User: The target is Stage 0 sporulation protein A.

Target sequence: MRARTRDFLRSLNIGPWLIGFNMLGDAIDAAEGQHSGGLIGCYDYLSGKYGRDRKRLDDDIRRAVGIAWREQCHVMEKVMGRPLNRPPSPKDFIYAAAEYLNQIEEEEMMN

Starting nanobody, numbered sequentially along the chain: DVQLVESGGGLVQAGGSLGLSCAASGTISRVIMMGWYRQAPGKQREMVATSYSIGLTDYADSAKGRFTISRDNAKNTVYLQMNSLKPEDTAVYYCNYRTYDPGDTEYNYWGQGTQVTVSS

This is the structural model for those sequences.
């Protein structure tokens, strides 16, 4: 997981005490790199890396996203660009996070 | 071993402006957030403005359009520019830093506070 992605997750109260932390960070990094096969290919890669089936991997990520929504909803809404009456799906969150981080990195390169 | 030092508080007329600053006096780990909170007598401490290391800035509804948070990462310093001040902005203002170290331990630092008093 990249240092910027770690900072991003920590801002949402997602840290190493959560089972899904490393998997979620790696999923965001893969989505930024336009990993082959989209999220499905990302989950296949992570399933192999962490020794978890795709369902369990998705559940672990969903739990971490749910905690972030409950504890840092206002920050998450800024990332997602919309109000959140319930936790976003892992897919929606991962893609929004990757896009947000790409935009920050592009703005920093221009300065 | 880290201490936060606020400055810039004082007495100001309604409609006036104040600039607050807060600097860390020691070596701090990786910053998650630098922010300003306030507490009026008999009230709970409330967020005023926060600046996340990932570039997000957040304001309380009462501060939007009047207050501006900024930071100098090289100096580990956070600022709060307060314009169009109102008597209801009277409070003790605290700076807050959230950090973590390479071992993933979080640290939550608070300053001693600086009094802001807005007279009518």
């Amino acid at each position: 997981m990249r240092a910027r992605t770690r900072d991003f997750l920590r801002s949402l109260n997602i840290g190493p005490w959560l089972i899904g932390f490393n998997m979620l960070g790696d999923a965001i990094d893969a989505a930024e790199g336009q990993h082959s096969g989209g999220l499905i290919g990302c989950y296949d890669y992570l399933s192999g890396k962490y020794g978890r089936d795709r369902k369990r991997l998705d559940d672990d990520i969903r739990r971490a996203v749910g905690i972030a929504w409950r504890e840092q909803c206002h920050v998450m809404e800024k990332v997602m660009g919309r109000p959140l009456n319930r936790p976003p799906s892992p897919k929606d969150f991962i893609y929004a996070a990757a896009e947000y981080l790409n935009q920050i990195e592009e703005e920093e390169m221009m300065n | 071993d880290v201490q936060l030092v606020e400055s810039g508080g004082g007495l100001v007329q309604a409609g006036g402006s104040l600039g607050l600053s807060c600097a860390a006096s020691g070596t701090i780990s990786r910053v998650i957030m630098m922010g300003w909170y306030r507490q009026a007598p008999g009230k709970q401490r409330e967020m005023v403005a926060t600046s996340y290391s990932i570039g997000l800035t957040d304001y309380a509804d009462s501060a939007k359009g009047r207050f501006t948070i900024s930071r100098d990462n090289a100096k580990n310093t956070v600022y709060l520019q307060m314009n169009s001040l109102k008597p209801e902005d009277t409070a003790v203002y605290y700076c807050n830093y959230r950090t973590y170290d390479p071992g993933d331990t979080e640290y939550n630092y608070w300053g001693q506070g600086t009094q802001v008093t807005v007279s009518s």

Reply: All structures here are predicted, and every effect on binding comes from calculation rather than experiment.

User: What does D104G do? The binder's D104, in CDR3, forms salt bridges with target R6 and R10, touches P16 and hydrogen-bonds to R10 through its backbone.

Reply: The variant ranks level with the starting design, which stays the parent. Glycine keeps only the backbone bond. Apparently the aspartate's salt bridges add little overall, perhaps because binder E106 also pairs with R10.

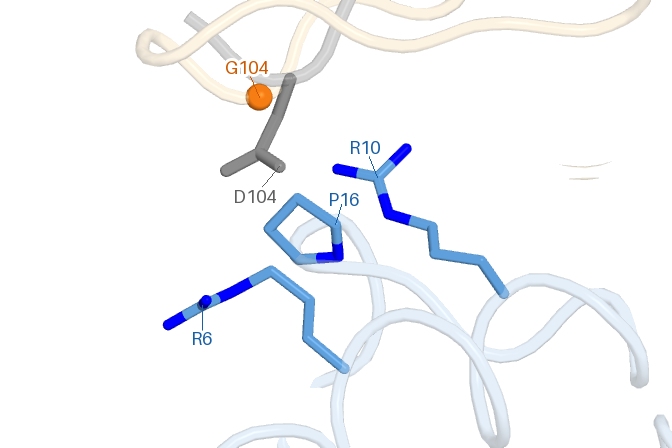
D104G beside target R6, R10 and P16, with the old side chain gray, the new one orange and target residues blue. Dashes in these pictures mark polar contacts in a single prediction; a bond that most other predictions lack is treated as absent in the text.

User: And Y100Q? The binder's Y100, also in CDR3, lies against target R6 and R10 and hydrogen-bonds to D7.

Reply: This is predicted to weaken binding greatly, and no reliable complex emerges. Glutamine can form hydrogen bonds, but it lacks the flat ring that probably supports the two arginines.

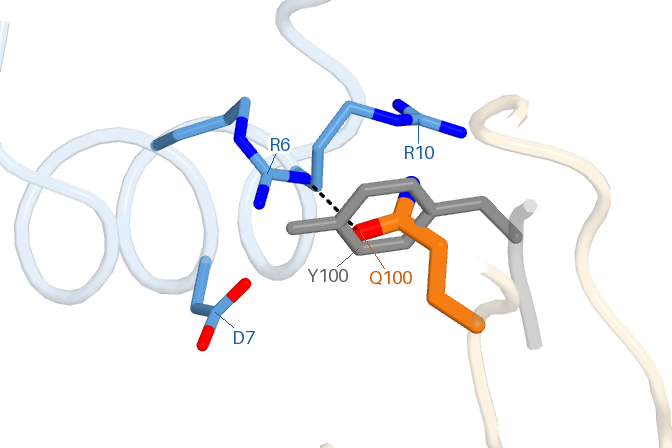
Y100Q with target R6, D7 and R10.

User: What about Y100L together with Y52F? The binder's Y52, in CDR2, contacts target S11 and V75.

Reply: The pair ranks far lower, with no dependable placement on the target. Leucine offers neither a ring nor a hydroxyl for target D7, which makes it a plausible cause, though this variant cannot separate the edits.

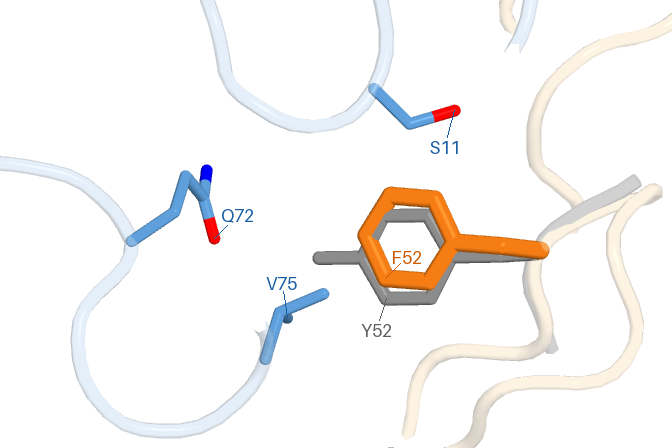
Y52F with target S11, Q72 and V75.

User: Next come L56D and T57K in CDR2. The binder's L56 rests against target K78 and Y100, while T57 bonds to K78 through its backbone.

Reply: Together they are computed to be unfavorable, and the binding geometry is uncertain. Aspartate puts a charge where leucine made nonpolar contact, and lysine brings a positive charge near target K78. Either could be responsible.

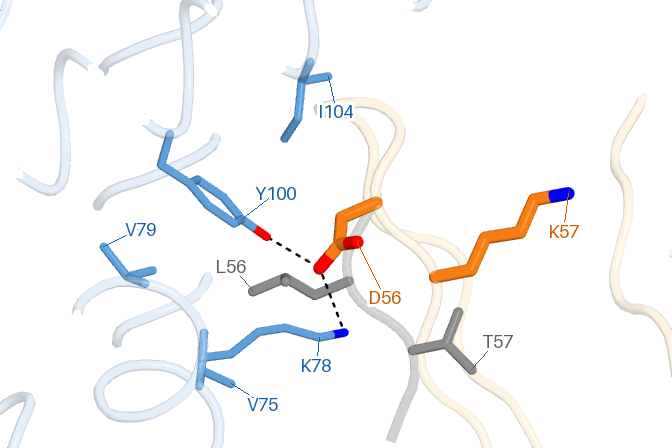
L56D and T57K with target V75, K78, V79, Y100 and I104.

User: How does Y52F fare with I54V? The binder's I54 touches target D7, F8, S11 and Y100, with a backbone bond to that tyrosine.

Reply: The ranking is essentially unchanged, so the parent stays. F52 preserves the contacts of Y52. V54 keeps D7, F8 and the backbone bond but loses its other contacts, and binder L56 trades target K78 for V79. These conservative edits seem tolerated, which points to Y100L as the problem in the earlier pair.

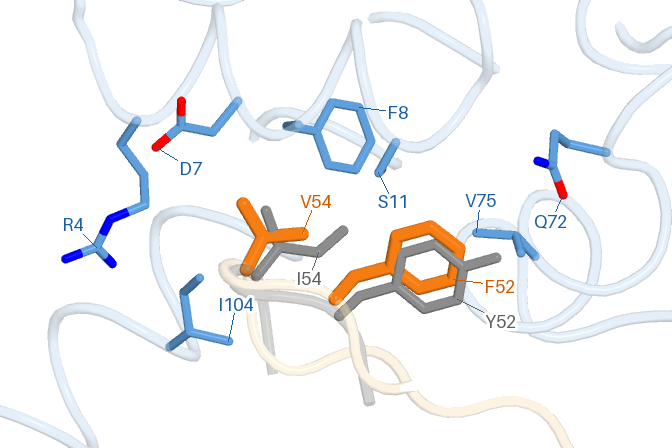
I54V and Y52F with target R4, D7, F8, S11, Q72, V75 and I104.

User: What if Y100N replaces the binder tyrosine that meets target R6, D7 and R10?

Reply: Predicted binding is much weaker, and the complex cannot be modelled with confidence. As with glutamine, an amide seems a poor substitute for the tyrosine's broad face and long reach.

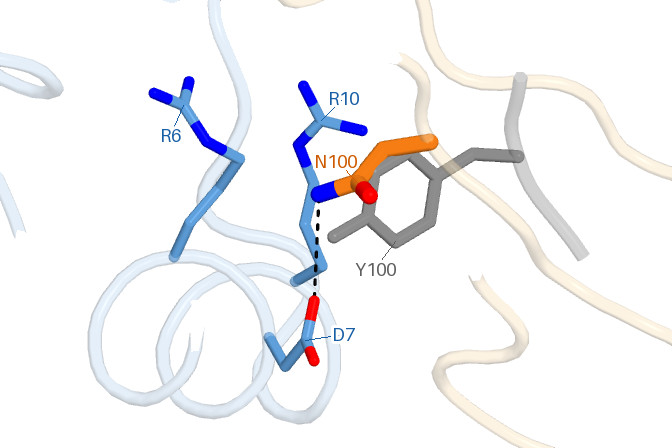
Y100N with target R6, D7 and R10.

User: What about R30W with S53T? The binder's R30, in CDR1, lies against target D7 and forms a salt bridge with it, while S53 only grazes D7.

Reply: This variant ranks far below the parent and has no trustworthy docked structure. Tryptophan cannot form the salt bridge, a likely cost, although threonine's added branch may also matter.

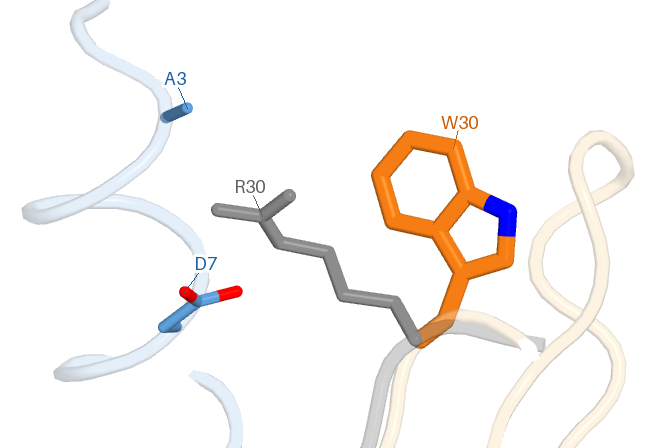
R30W, overlaid on the earlier design's pose, with target A3 and D7.

User: Now take Y52T with Y100L, replacing the binder's rings at target S11 and V75 and at R6, D7 and R10.

Reply: The combination is computed to be strongly unfavorable, with no clear binding mode. That fits the other losses of binder Y100, so it says little about threonine at 52.

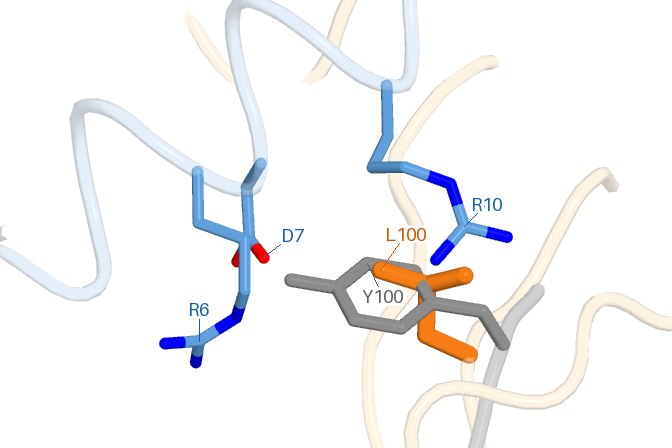
Y100L with target R6, D7 and R10.

User: And R30K alone, at the binder's salt bridge to target D7?

Reply: It ranks lower, even though lysine retains both the contact and the salt bridge. The contacts do not explain the drop. Arginine's flat guanidinium group may simply engage the carboxylate better.

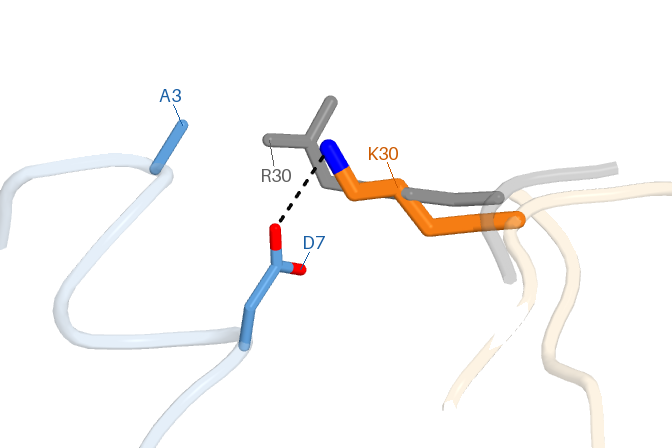
R30K with target A3 and D7.

User: What happens with R30I and G55I? Besides the arginine's link to target D7, this changes a CDR2 glycine that just brushes target Y100.

Reply: The pair is predicted to weaken binding sharply, and its position on the target is unresolved. I30 has no charge to offer D7, while I55 may strain a turn that relies on glycine. Their shares cannot be separated.

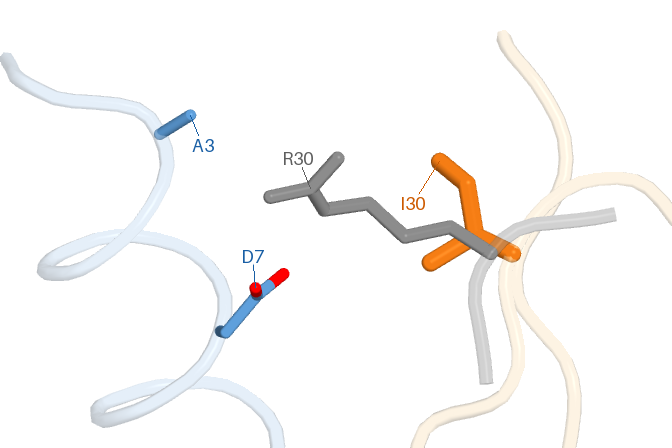
R30I, overlaid on the earlier design's pose, with target A3 and D7.

User: What does D104E do to the binder's acid facing target R6, R10 and P16?

Reply: It is predicted to strengthen binding, and the variant becomes the parent. Glutamate preserves every interaction of the aspartate and also rests against R6. Since removing the aspartate made little difference, the benefit probably comes from a longer side chain fitting the arginines better.

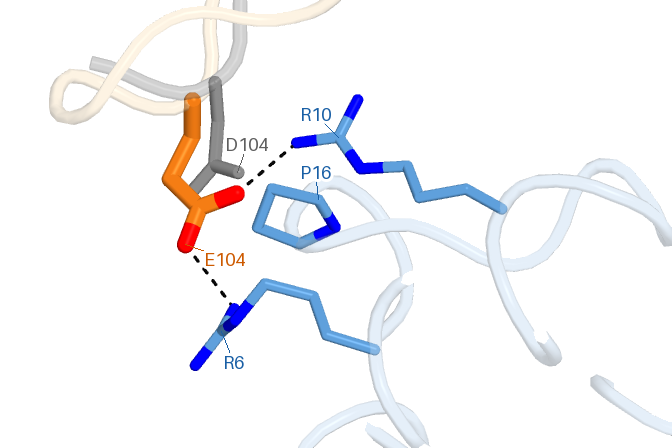
D104E with target R6, R10 and P16.

User: What about S29F and M33G in CDR1? Neither binder residue touches the target consistently.

Reply: The variant ranks higher, so both edits join D104E in the parent. The new residues make no lasting target contact either, but binder R98 gains a hydrogen bond to the backbone of target R10. An indirect change in loop shape is possible, and neither edit can be credited alone.

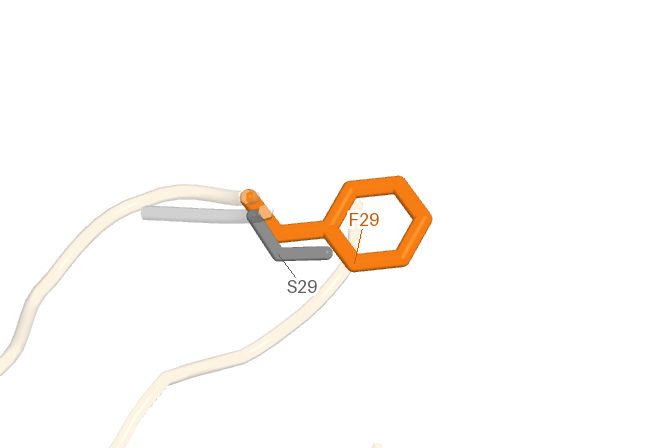
S29F, with no target residue close enough to be drawn.

User: Next are I54Y and Y59T. The binder's I54 sits by target F8 and Y100, and Y59 makes only marginal contact with H74.

Reply: These are computed to be highly unfavorable. Y54 keeps the backbone bond and touches target R4, D7 and I104, but not F8, while T59 remains marginal. Binder L56 gains contacts with target F8, V75 and V79, yet R30 no longer lies snugly against D7 and T57 loses its bond to K78. The larger ring may displace the loop, though a contribution from Y59T cannot be excluded.

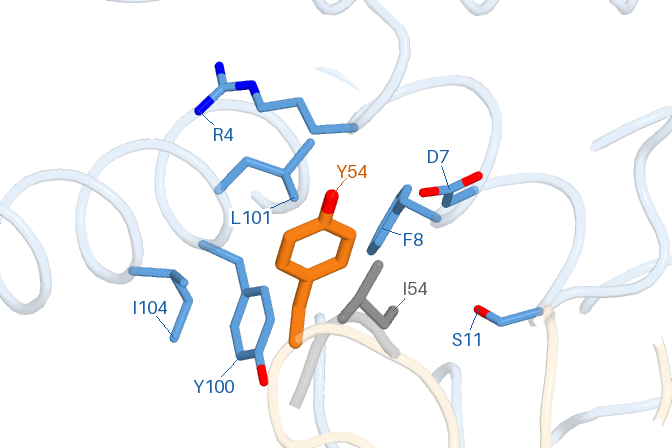
I54Y with target R4, D7, F8, S11, Y100, L101 and I104.

User: How about T57I, where the binder's backbone bonds to target K78?

Reply: Predicted binding is about the same, and the edit is not kept. Isoleucine maintains that bond and adds no contact, suggesting that threonine's hydroxyl is dispensable.

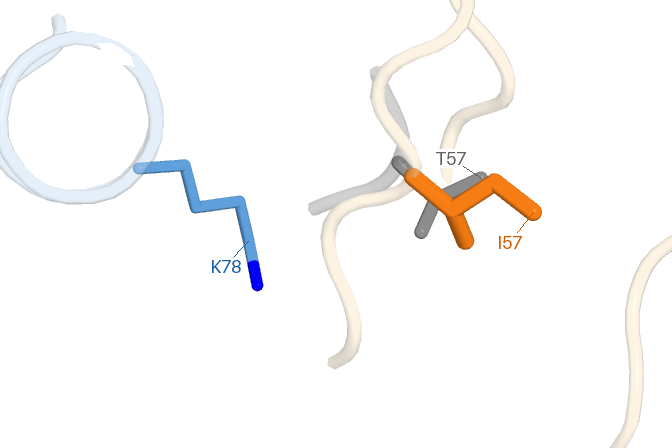
T57I with target K78.

User: And T57W, at the same backbone link to target K78?

Reply: This ranks higher and becomes the parent. Tryptophan keeps the bond and also lies against K78, probably because its broad ring reaches lysine surface that the smaller residues miss. Binder I54 shifts from target D7 and S11 to R4, L101 and I104, and binder I32 loses S11. That repacking may contribute too.

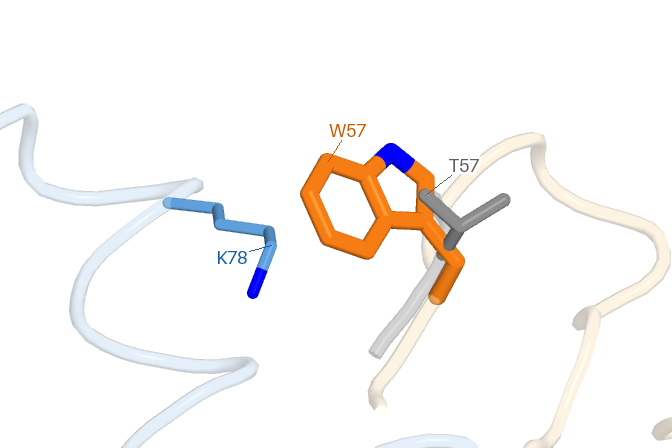
T57W with target K78.

User: What does G55E do, at the binder glycine that skims target Y100?

Reply: It is predicted to weaken binding, so the parent stands. E55 gains a backbone bond to target Y100 but brings its charge close to target E107 and E108, where repulsion is likely. Binder I32 regains target S11 and I54 regains D7, but I54 loses R4 and L101, and R30 fits less closely against D7. Losing glycine's flexibility may also hurt.

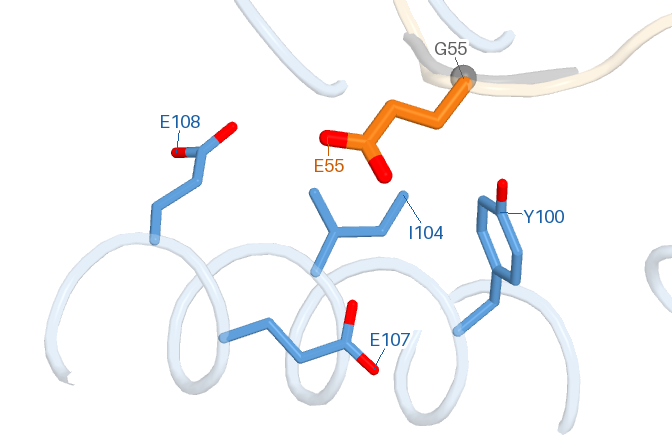
G55E with target Y100, I104, E107 and E108.

User: Which design is best overall?

Reply: The one carrying S29F, M33G, T57W and D104E. It ranks far above the start, with a confidently predicted interface.

Final sequence: DVQLVESGGGLVQAGGSLGLSCAASGTIFRVIGMGWYRQAPGKQREMVATSYSIGLWDYADSAKGRFTISRDNAKNTVYLQMNSLKPEDTAVYYCNYRTYDPGETEYNYWGQGTQVTVSS

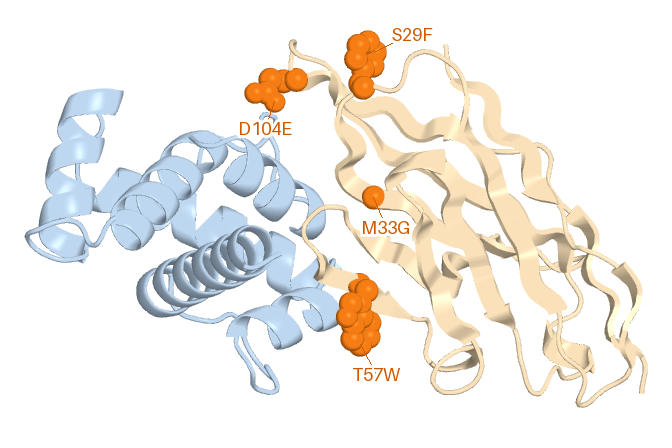
The final complex, with the target pale blue, the binder pale orange and side chains that differ from the start as orange spheres.

User: What does this target want from a binder?

Reply: At the target's charged R6, D7 and R10, the predictions favor tyrosine at binder 100, arginine at 30 and glutamate at 104. Binder E106 and R98 also engage R10, though neither is varied.

At the nonpolar patch of target F8, V75, V79, Y100, L101 and I104, they favor compact hydrophobic side chains, as in binder I54 and L56, with glycine between them. Tryptophan at 57 suits target K78. Binder 52 carries a ring against target S11, with phenylalanine and valine tolerated together at 52 and 54. F29 and G33 are favored as a pair, without direct contact.

The predictions argue against replacing binder Y100 with an amide or leucine, swapping R30 even for lysine, or placing an acid near target E107 and E108. They also caution against a large ring at 54 or charges at 56 and 57, although that evidence comes only from paired edits.